Student: The target is small ribosomal subunit protein bS16 from Acidobacteriota, and the binder is a nanobody, each numbered sequentially along its chain. Every structure and binding outcome we discuss is the computed output of a structure prediction model, not a measurement.
Target sequence: MLSIRLARNGAKKRPFYHIVVSENDRIPTGRAIEILGFVNPIATNGETVRIDGEKAKAWIAKGAQPSKTVLELFKKNAIL
Starting nanobody, our first reference: QVQLVESGGGLVQAGGSLRLSCAASGSIDGILEKGWYRQAPGKERELVAAIARNGLTYYADSVKGRFTISRDNAKNTVYLQMNSLKPEDTAVYYCNFIDAEAFSYDSDEGTYWGKGTPVTVSS

This is the structural model for those sequences.
Amino acid sequence: MLSIRLARNGAKKRPFYHIVVSENDRIPTGRAIEILGFVNPIATNGETVRIDGEKAKAWIAKGAQPSKTVLELFKKNAIL
Amino acid sequence: QVQLVESGGGLVQAGGSLRLSCAASGSIDGILEKGWYRQAPGKERELVAAIARNGLTYYADSVKGRFTISRDNAKNTVYLQMNSLKPEDTAVYYCNFIDAEAFSYDSDEGTYWGKGTPVTVSS
């Protein structure tokens, strides 16, 4: 099952996330297939979110399932 | 195994420019993101800029509009053009490559770092 999830990869005090497509079988860990975006929840005067919307929609059309958090981000950013 | 070598650092006056380069050797198949981090003395390492394999870029707030990340896939090289430098940009700058395994819960594999190139911006 393909999923689209947030993955943390940043400093402890300044969290930074990637939006990744991964193969999410029955194991909670999975290799990333593609990075679709970047999320900086503490950005002050820059972008909080950068998303490749066309690729995100293409992966969803192939059956990738966004997590609840990713789904809300996609709605907020007019992807869905 | 991927080996990363940075170059282009040095001493520069405020308002000046530098261009950092990062040359990769070894197997780069599967690299999903290339980026630059920096660490000032006594501070934590922070992301400066990143470029995903699909071309999507991200910049830290403190450098947006002044720094540009770019790449040359034929040379396995990533660049950071740093314009309008400020003393606050003084740090050691590290090249970083990330592959598919960097997002696995069970592995620190897939994250590759250079040794760093120092940048000093004087008043």
The first mutant is A52R+I98P+E101D+F103W, with one substitution in CDR2 and three in CDR3. How does it fare?

Tutor: Predicted binding is strongly reduced, so the reference stays as it is. In the reference, binder Ala52 rests on target Ile35 and Phe38, while binder Phe103 fills a patch formed by target Ala7, Asn9, His18, Val20, Ala32 and Ile35. Binder Glu101 pairs with target Arg31, and Ile98 only grazes target Asn9. The mutant gets no reliable placement, so its new contacts can't be read. One plausible factor is a bulky, charged Arg52 facing a hydrophobic surface, but the four substitutions aren't separated.

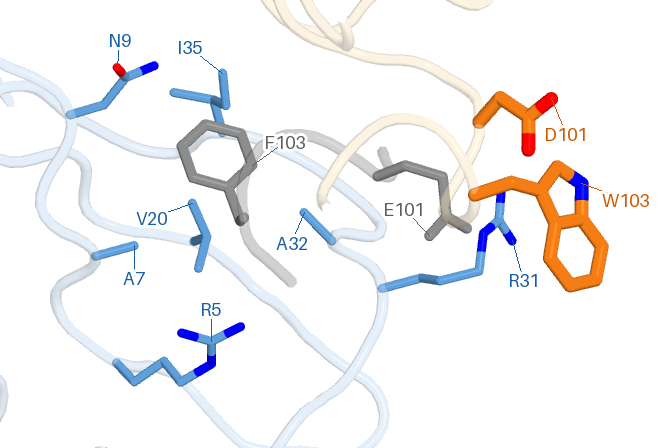
F103W and E101D laid onto the earlier design's pose, with the old side chains gray, the new ones orange, and target residues including Arg5, Ala7, Val20, Arg31 and Ile35 blue. These views use one predicted model apiece and draw its polar contacts as dashes; the discussion ignores those that don't recur across predictions.

Student: What about A50I+T57F in CDR2 together with A100R+E101T in CDR3?

Tutor: This mutant is expected to enhance affinity, and all four substitutions enter the reference. Ile50 reaches target Phe16 as well as Phe38, where Ala50 touched only Phe38. Phe57 keeps the backbone hydrogen bond to target Arg50 and now packs on that residue too. Arg100 forms a salt bridge with target Glu23, although it also lies near the like-charged Arg31. Thr101 gives up the old salt bridge with Arg31. The added hydrophobic surface in CDR2 probably helps, but no single substitution can claim the gain.

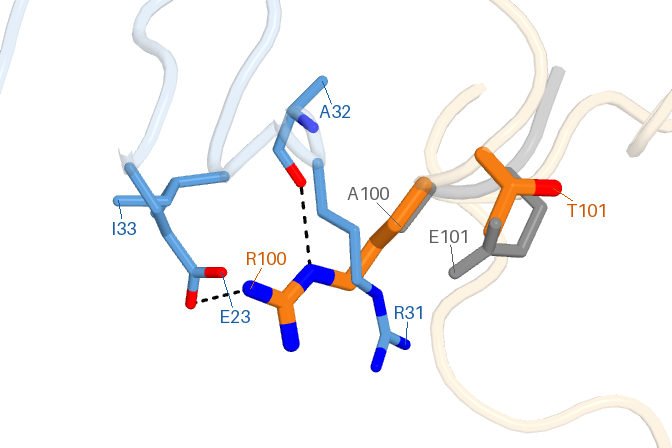
A100R and E101T beside target Glu23, Arg31, Ala32 and Ile33.

Student: Now L56S in CDR2, with R100L+Y105N+D106Y in CDR3?

Tutor: Strongly reduced predicted binding, and nothing is carried forward. Binder Leu56 had packed on target Gly37, Phe38 and Arg50, and Arg100 had held target Glu23. Tyr105 only brushed target Pro28, and Asp106 had no lasting contact. The model finds no dependable pose for the mutant. Small, polar Ser56 may offer too little hydrophobic surface, though the loss could equally come from its companions.

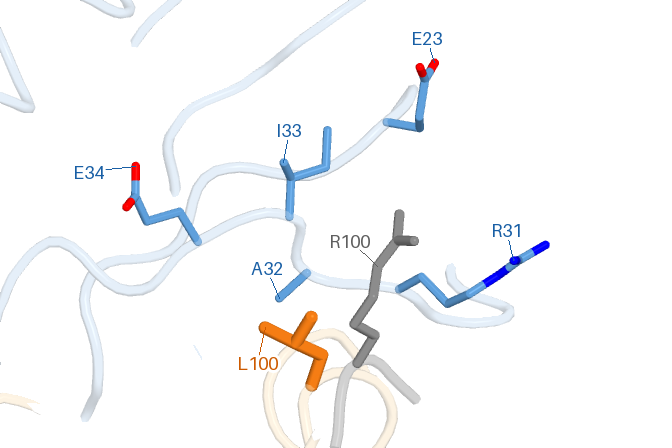
R100L beside target Glu23, Arg31, Ala32, Ile33 and Glu34.

Student: And R53K+L56F, both in CDR2?

Tutor: Predicted binding is reduced, less drastically than in the other losing mutants so far, and the reference is unchanged. Phe56 keeps Leu56's contacts with target Gly37, Phe38 and Arg50 and adds Ile51 and Asp52. Lys53, however, has no steady contact, whereas the Arg53 side chain hydrogen-bonded to the backbone of target Ile33. That lost bond may outweigh the extra packing, but the pair was not split.

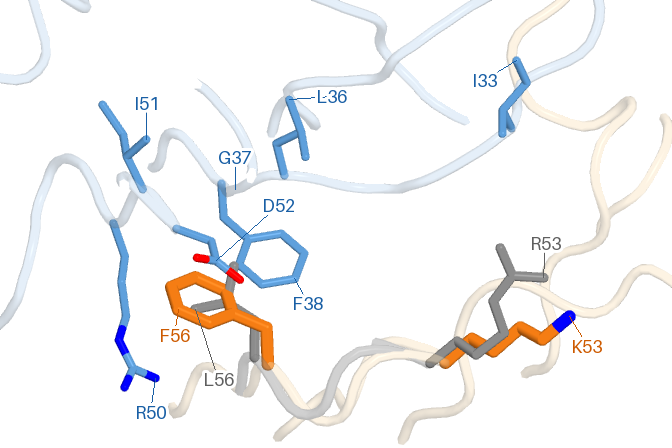
L56F and R53K beside target Ile33, Gly37, Phe38, Arg50, Ile51 and Asp52.

Student: Next, Y58G in CDR2 with S104G in CDR3?

Tutor: This one is expected to reduce affinity sharply, so neither substitution is kept. Binder Tyr58 packs on target Phe16, Phe38, Asn40 and Glu47, and hydrogen-bonds to Asn40 and to the backbone of Glu47. Gly58 merely grazes Phe38. Ser104 also loses its hydrogen bond to the backbone of target Thr29. Removing an aromatic, hydrogen-bonding side chain is the likelier cause, because Tyr58 had far more contacts to lose.

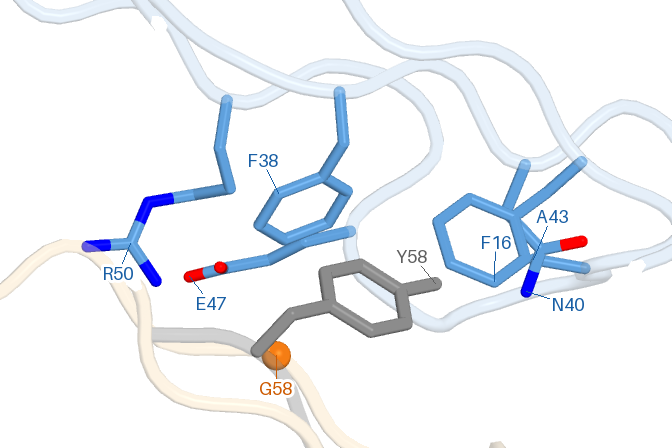
Y58G beside target Phe16, Phe38, Asn40, Ala43, Glu47 and Arg50.

Student: How about N54Y+F57Y in CDR2 and R100F+D106Y in CDR3?

Tutor: Predicted binding falls steeply, and the reference holds. Before the change, the Asn54 side chain hydrogen-bonds to the backbone of target Ile35, Phe57 packs on target Arg50, and Arg100 pairs with target Glu23. Asp106 makes no steady contact. With no trustworthy pose for the mutant, the fate of these contacts is unknown. Phe100 cannot replace the positive charge facing Glu23, which may contribute.

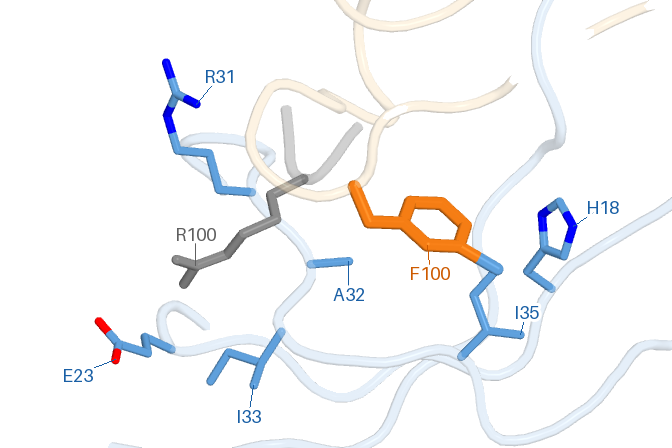
R100F beside target His18, Glu23, Arg31, Ala32, Ile33 and Ile35.

Student: Then L32K in CDR1 with D108F in CDR3?

Tutor: Again strongly reduced in the predictions, with no change to the reference. Binder Leu32 sits on target Ala32, Ile33 and Ile35, while Asp108 has no steady contact. The mutant's pose is too uncertain to interpret. A charged Lys32 suits that hydrophobic patch poorly, which makes it the more likely problem, though D108F is not ruled out.

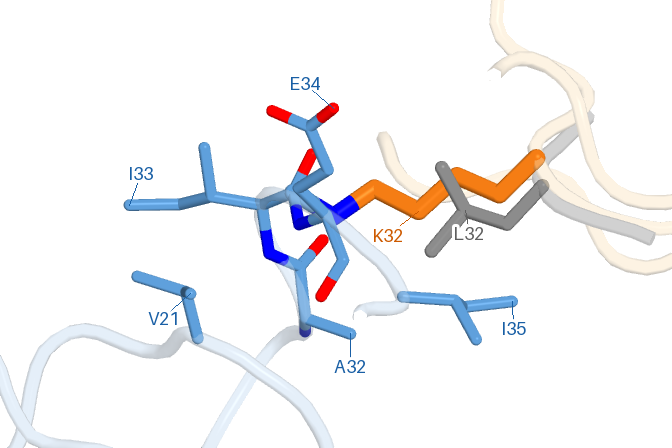
L32K beside target Val21, Ala32, Ile33, Glu34 and Ile35.

Student: I98L+S104G is next, both in CDR3. What happens?

Tutor: Predicted binding is improved, and both substitutions join the reference. The contacts don't clearly explain why. Leu98 only grazes target His18, much as Ile98 grazed Asn9, and Gly104 gives up Ser104's hydrogen bond to the backbone of Thr29. Elsewhere, binder Asn54 gains a hydrogen bond to target Glu34 and the Ala102 backbone gains one to Asn9, but Leu32 no longer packs on Ile33 or Ile35. The salt bridge from Arg100 to Glu23 is also absent now. At least S104G appears tolerable in this setting, which fits Tyr58 being the costly loss earlier.

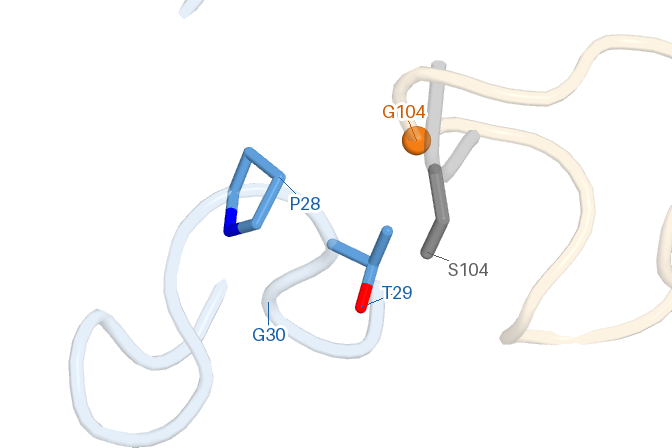
S104G beside target Pro28, Thr29 and Gly30.

Student: With that reference, what do N54H+L56Q do in CDR2?

Tutor: They are expected to reduce affinity strongly, and neither is adopted. His54 keeps the hydrogen bond to target Glu34 and the packing on Lys55, but loses the bond to the backbone of Ile35. Gln56 leaves target Phe38 and Arg50 for Asp52. The whole pose shifts, and binder Glu46 loses its salt bridge with target Arg14. Polar Gln56 is probably a weaker match for Phe38 than Leu56 is.

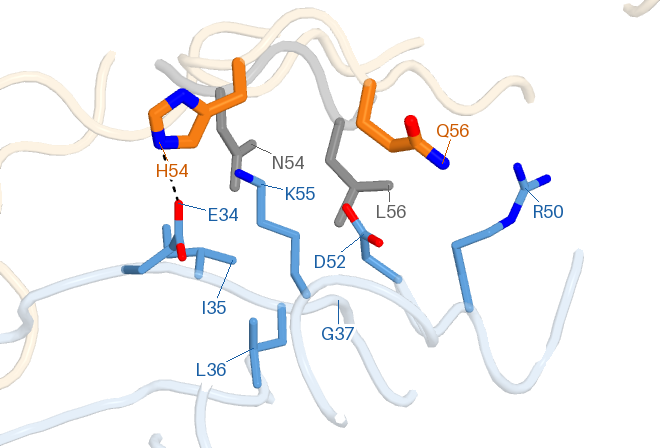
N54H and L56Q beside target Glu34, Ile35, Arg50, Asp52 and Lys55.

Student: And A52M in CDR2 with Y105I in CDR3?

Tutor: Predicted binding is greatly reduced, despite some added contacts, so the reference remains. Met52 packs on target Gly37 and Phe38 as well as Ile35, and Ile105 packs on Pro28. In exchange, binder Ile50 and Leu56 both lose Phe38, and Asn54 loses its hydrogen bond to Glu34. The larger Met52 may be crowding its neighbours away from Phe38.

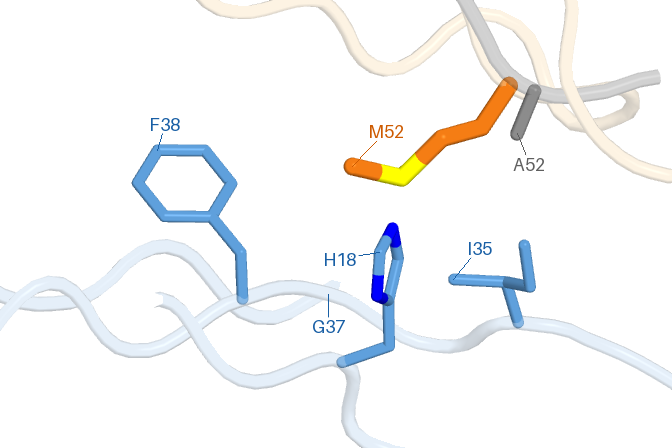
A52M beside target His18, Ile35, Gly37 and Phe38.

Student: What of L32F in CDR1, L56D in CDR2 and R100L+T101S in CDR3?

Tutor: The reference survives this one too: predicted binding is strongly reduced. Leu32 packs on target Ala32, Leu56 on Phe38 and Arg50, and Arg100 on Ala32, while Thr101 barely meets Arg31. No confident arrangement emerges for the mutant. Asp56 could pair with Arg50 by charge, but it is a poor partner for hydrophobic Phe38, which may be what counts.

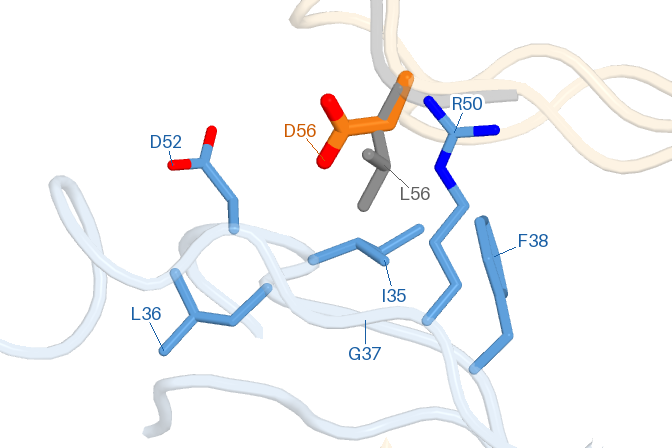
L56D laid onto the earlier design's pose, beside target Ile35, Gly37, Phe38, Arg50 and Asp52.

Student: L32F in CDR1 returns with R100Y+F103A+G104D in CDR3. The result?

Tutor: A large predicted loss, and none of the four is carried forward. Phe103 is the best-connected residue among them, packing on target Ala7, His18, Val20, Ala32 and Ile35, with a backbone hydrogen bond to Arg5. The mutant's placement is unreliable. Ala103 is likely too small to fill that patch, but the other three changes may matter as well.

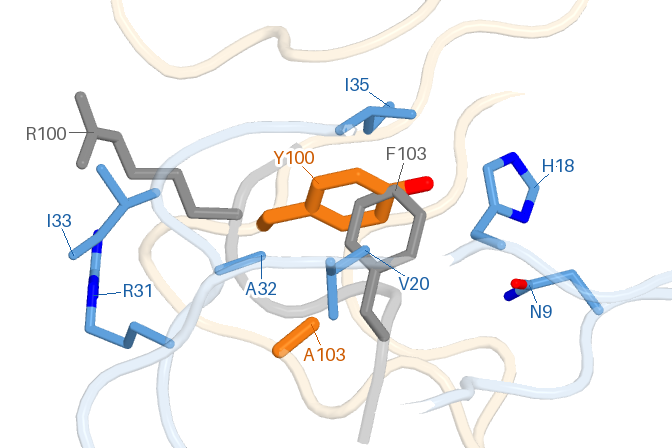
F103A and R100Y laid onto the earlier design's pose, beside target His18, Val20, Arg31, Ala32 and Ile35.

Student: L56P in CDR2 plus F103N in CDR3?

Tutor: Predicted binding is strongly reduced, leaving the reference intact. Both positions normally cover hydrophobic target residues: Leu56 meets Phe38, and Phe103 meets Val20 and Ile35, among others. The model offers no dependable pose. Polar Asn103 probably fits its surroundings badly, though L56P could be equally harmful.

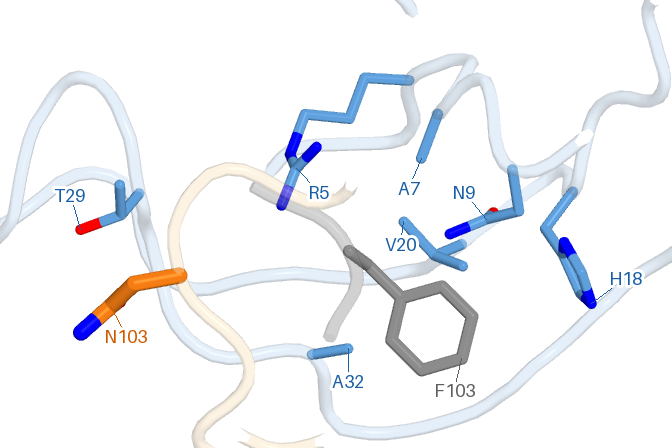
F103N laid onto the earlier design's pose, beside target Arg5, Ala7, His18, Val20 and Ala32.

Student: N54S+L56K in CDR2, with R100D+G104E in CDR3?

Tutor: Expected to reduce affinity by a wide margin, so all four are dropped. Asn54 had bonded to target Glu34 and to the backbone of Ile35, Leu56 had packed on Phe38 and Arg50, and Arg100 on Ala32. The new contacts can't be trusted. Lys56 would bring positive charge towards Arg50, a possible source of repulsion.

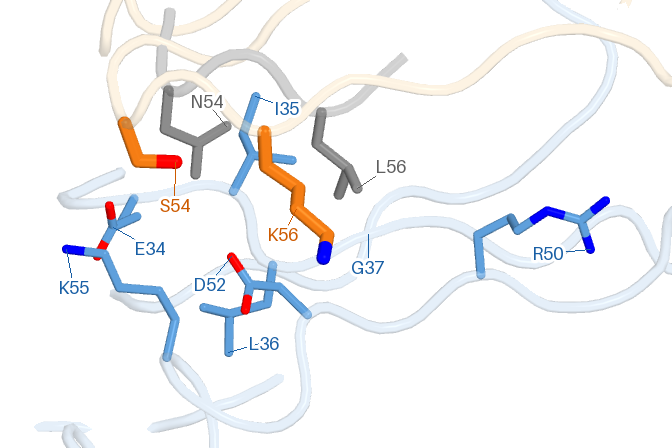
L56K and N54S beside target Glu34, Ile35, Arg50, Asp52 and Lys55.

Student: N54W+F57Q in CDR2 and F103N+Y105L in CDR3?

Tutor: Predicted binding drops heavily, and the reference stands. Trp54 keeps target Glu34 and Lys55 but loses the backbone of Ile35. Gln57 retains its backbone hydrogen bond to Arg50 without the packing. Asn103 abandons the hydrophobic patch for Gly30, while Leu105 moves onto Ala7 and His18 and gains a backbone bond to Gly10. Leu105 seems not to make up for the missing aromatic ring of Phe103.

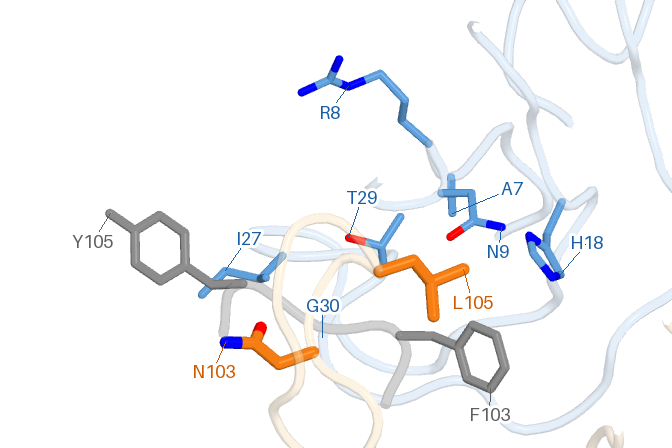
F103N and Y105L, with the old binder laid onto the new pose, beside target Ala7, Asn9, His18, Thr29 and Gly30.

Student: And E33V in CDR1 with L56H in CDR2?

Tutor: Strongly reduced once more in the predictions, with neither substitution kept. Val33 still packs on target His18, and adds Ile35, but can't make Glu33's hydrogen bond to His18. His56 holds Arg50 and loses Phe38. Binder Glu46 also loses its salt bridge with Arg14. The missing polar partner for His18 may matter, but the two changes are not separated.

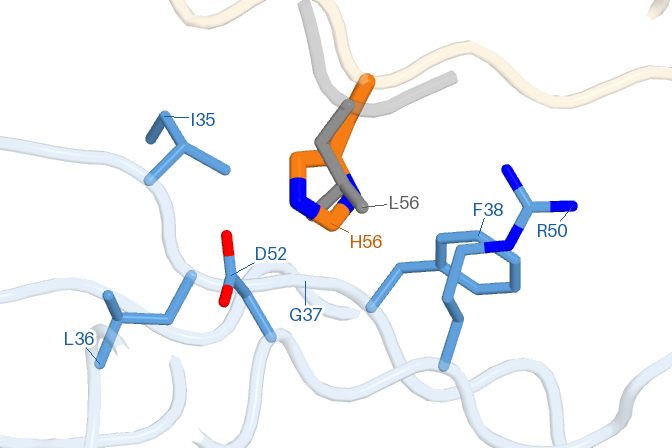
L56H beside target Ile35, Gly37, Phe38, Arg50 and Asp52.

Student: So which design is best overall?

Tutor: The reference carrying A50I+T57F+A100R+E101T and I98L+S104G. Its predicted binding is strongly improved over the starting nanobody.
Final nanobody: QVQLVESGGGLVQAGGSLRLSCAASGSIDGILEKGWYRQAPGKERELVAIIARNGLFYYADSVKGRFTISRDNAKNTVYLQMNSLKPEDTAVYYCNFLDRTAFGYDSDEGTYWGKGTPVTVSS

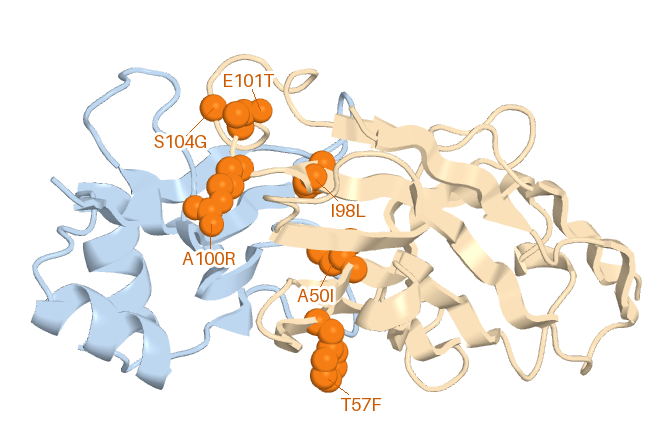
The whole final complex, with the target pale blue, the nanobody pale orange, and the side chains that differ from the start shown as orange spheres.

Student: What does this target want from a binder?

Tutor: The predictions favor hydrophobic side chains of the right size over its central surface. Phe103 covers Ala7, His18, Val20, Ala32 and Ile35, and every mutant replacing it with Trp, Ala or Asn does worse. Leu56 covers Phe38 and Arg50; polar, charged, Pro and even Phe replacements all appear in losing mutants. Ile50 suits Phe16 and Phe38, and Leu32 suits Ala32, with neither Lys nor Phe succeeding there. Ala52 is best kept small beside Ile35.

Around that core, the predictions favor precise polar contacts: Tyr58 to Asn40 and Glu47, Asn54 to Glu34 and the backbone of Ile35, Glu33 to His18, and probably Arg53 near Ile33. Phe57 is favored beside Arg50, and Arg100 is retained, though its benefit is less clear because its salt bridge with Glu23 does not persist. Gly104 is acceptable, while Asp or Glu there appears only in losing mutants.

What to avoid, then, is charge or lost bulk against the hydrophobic patches, extra bulk at position 52, and trading away polar contacts for a little more packing. Most substitutions were tested in combination, so these are leanings for each position, not isolated effects.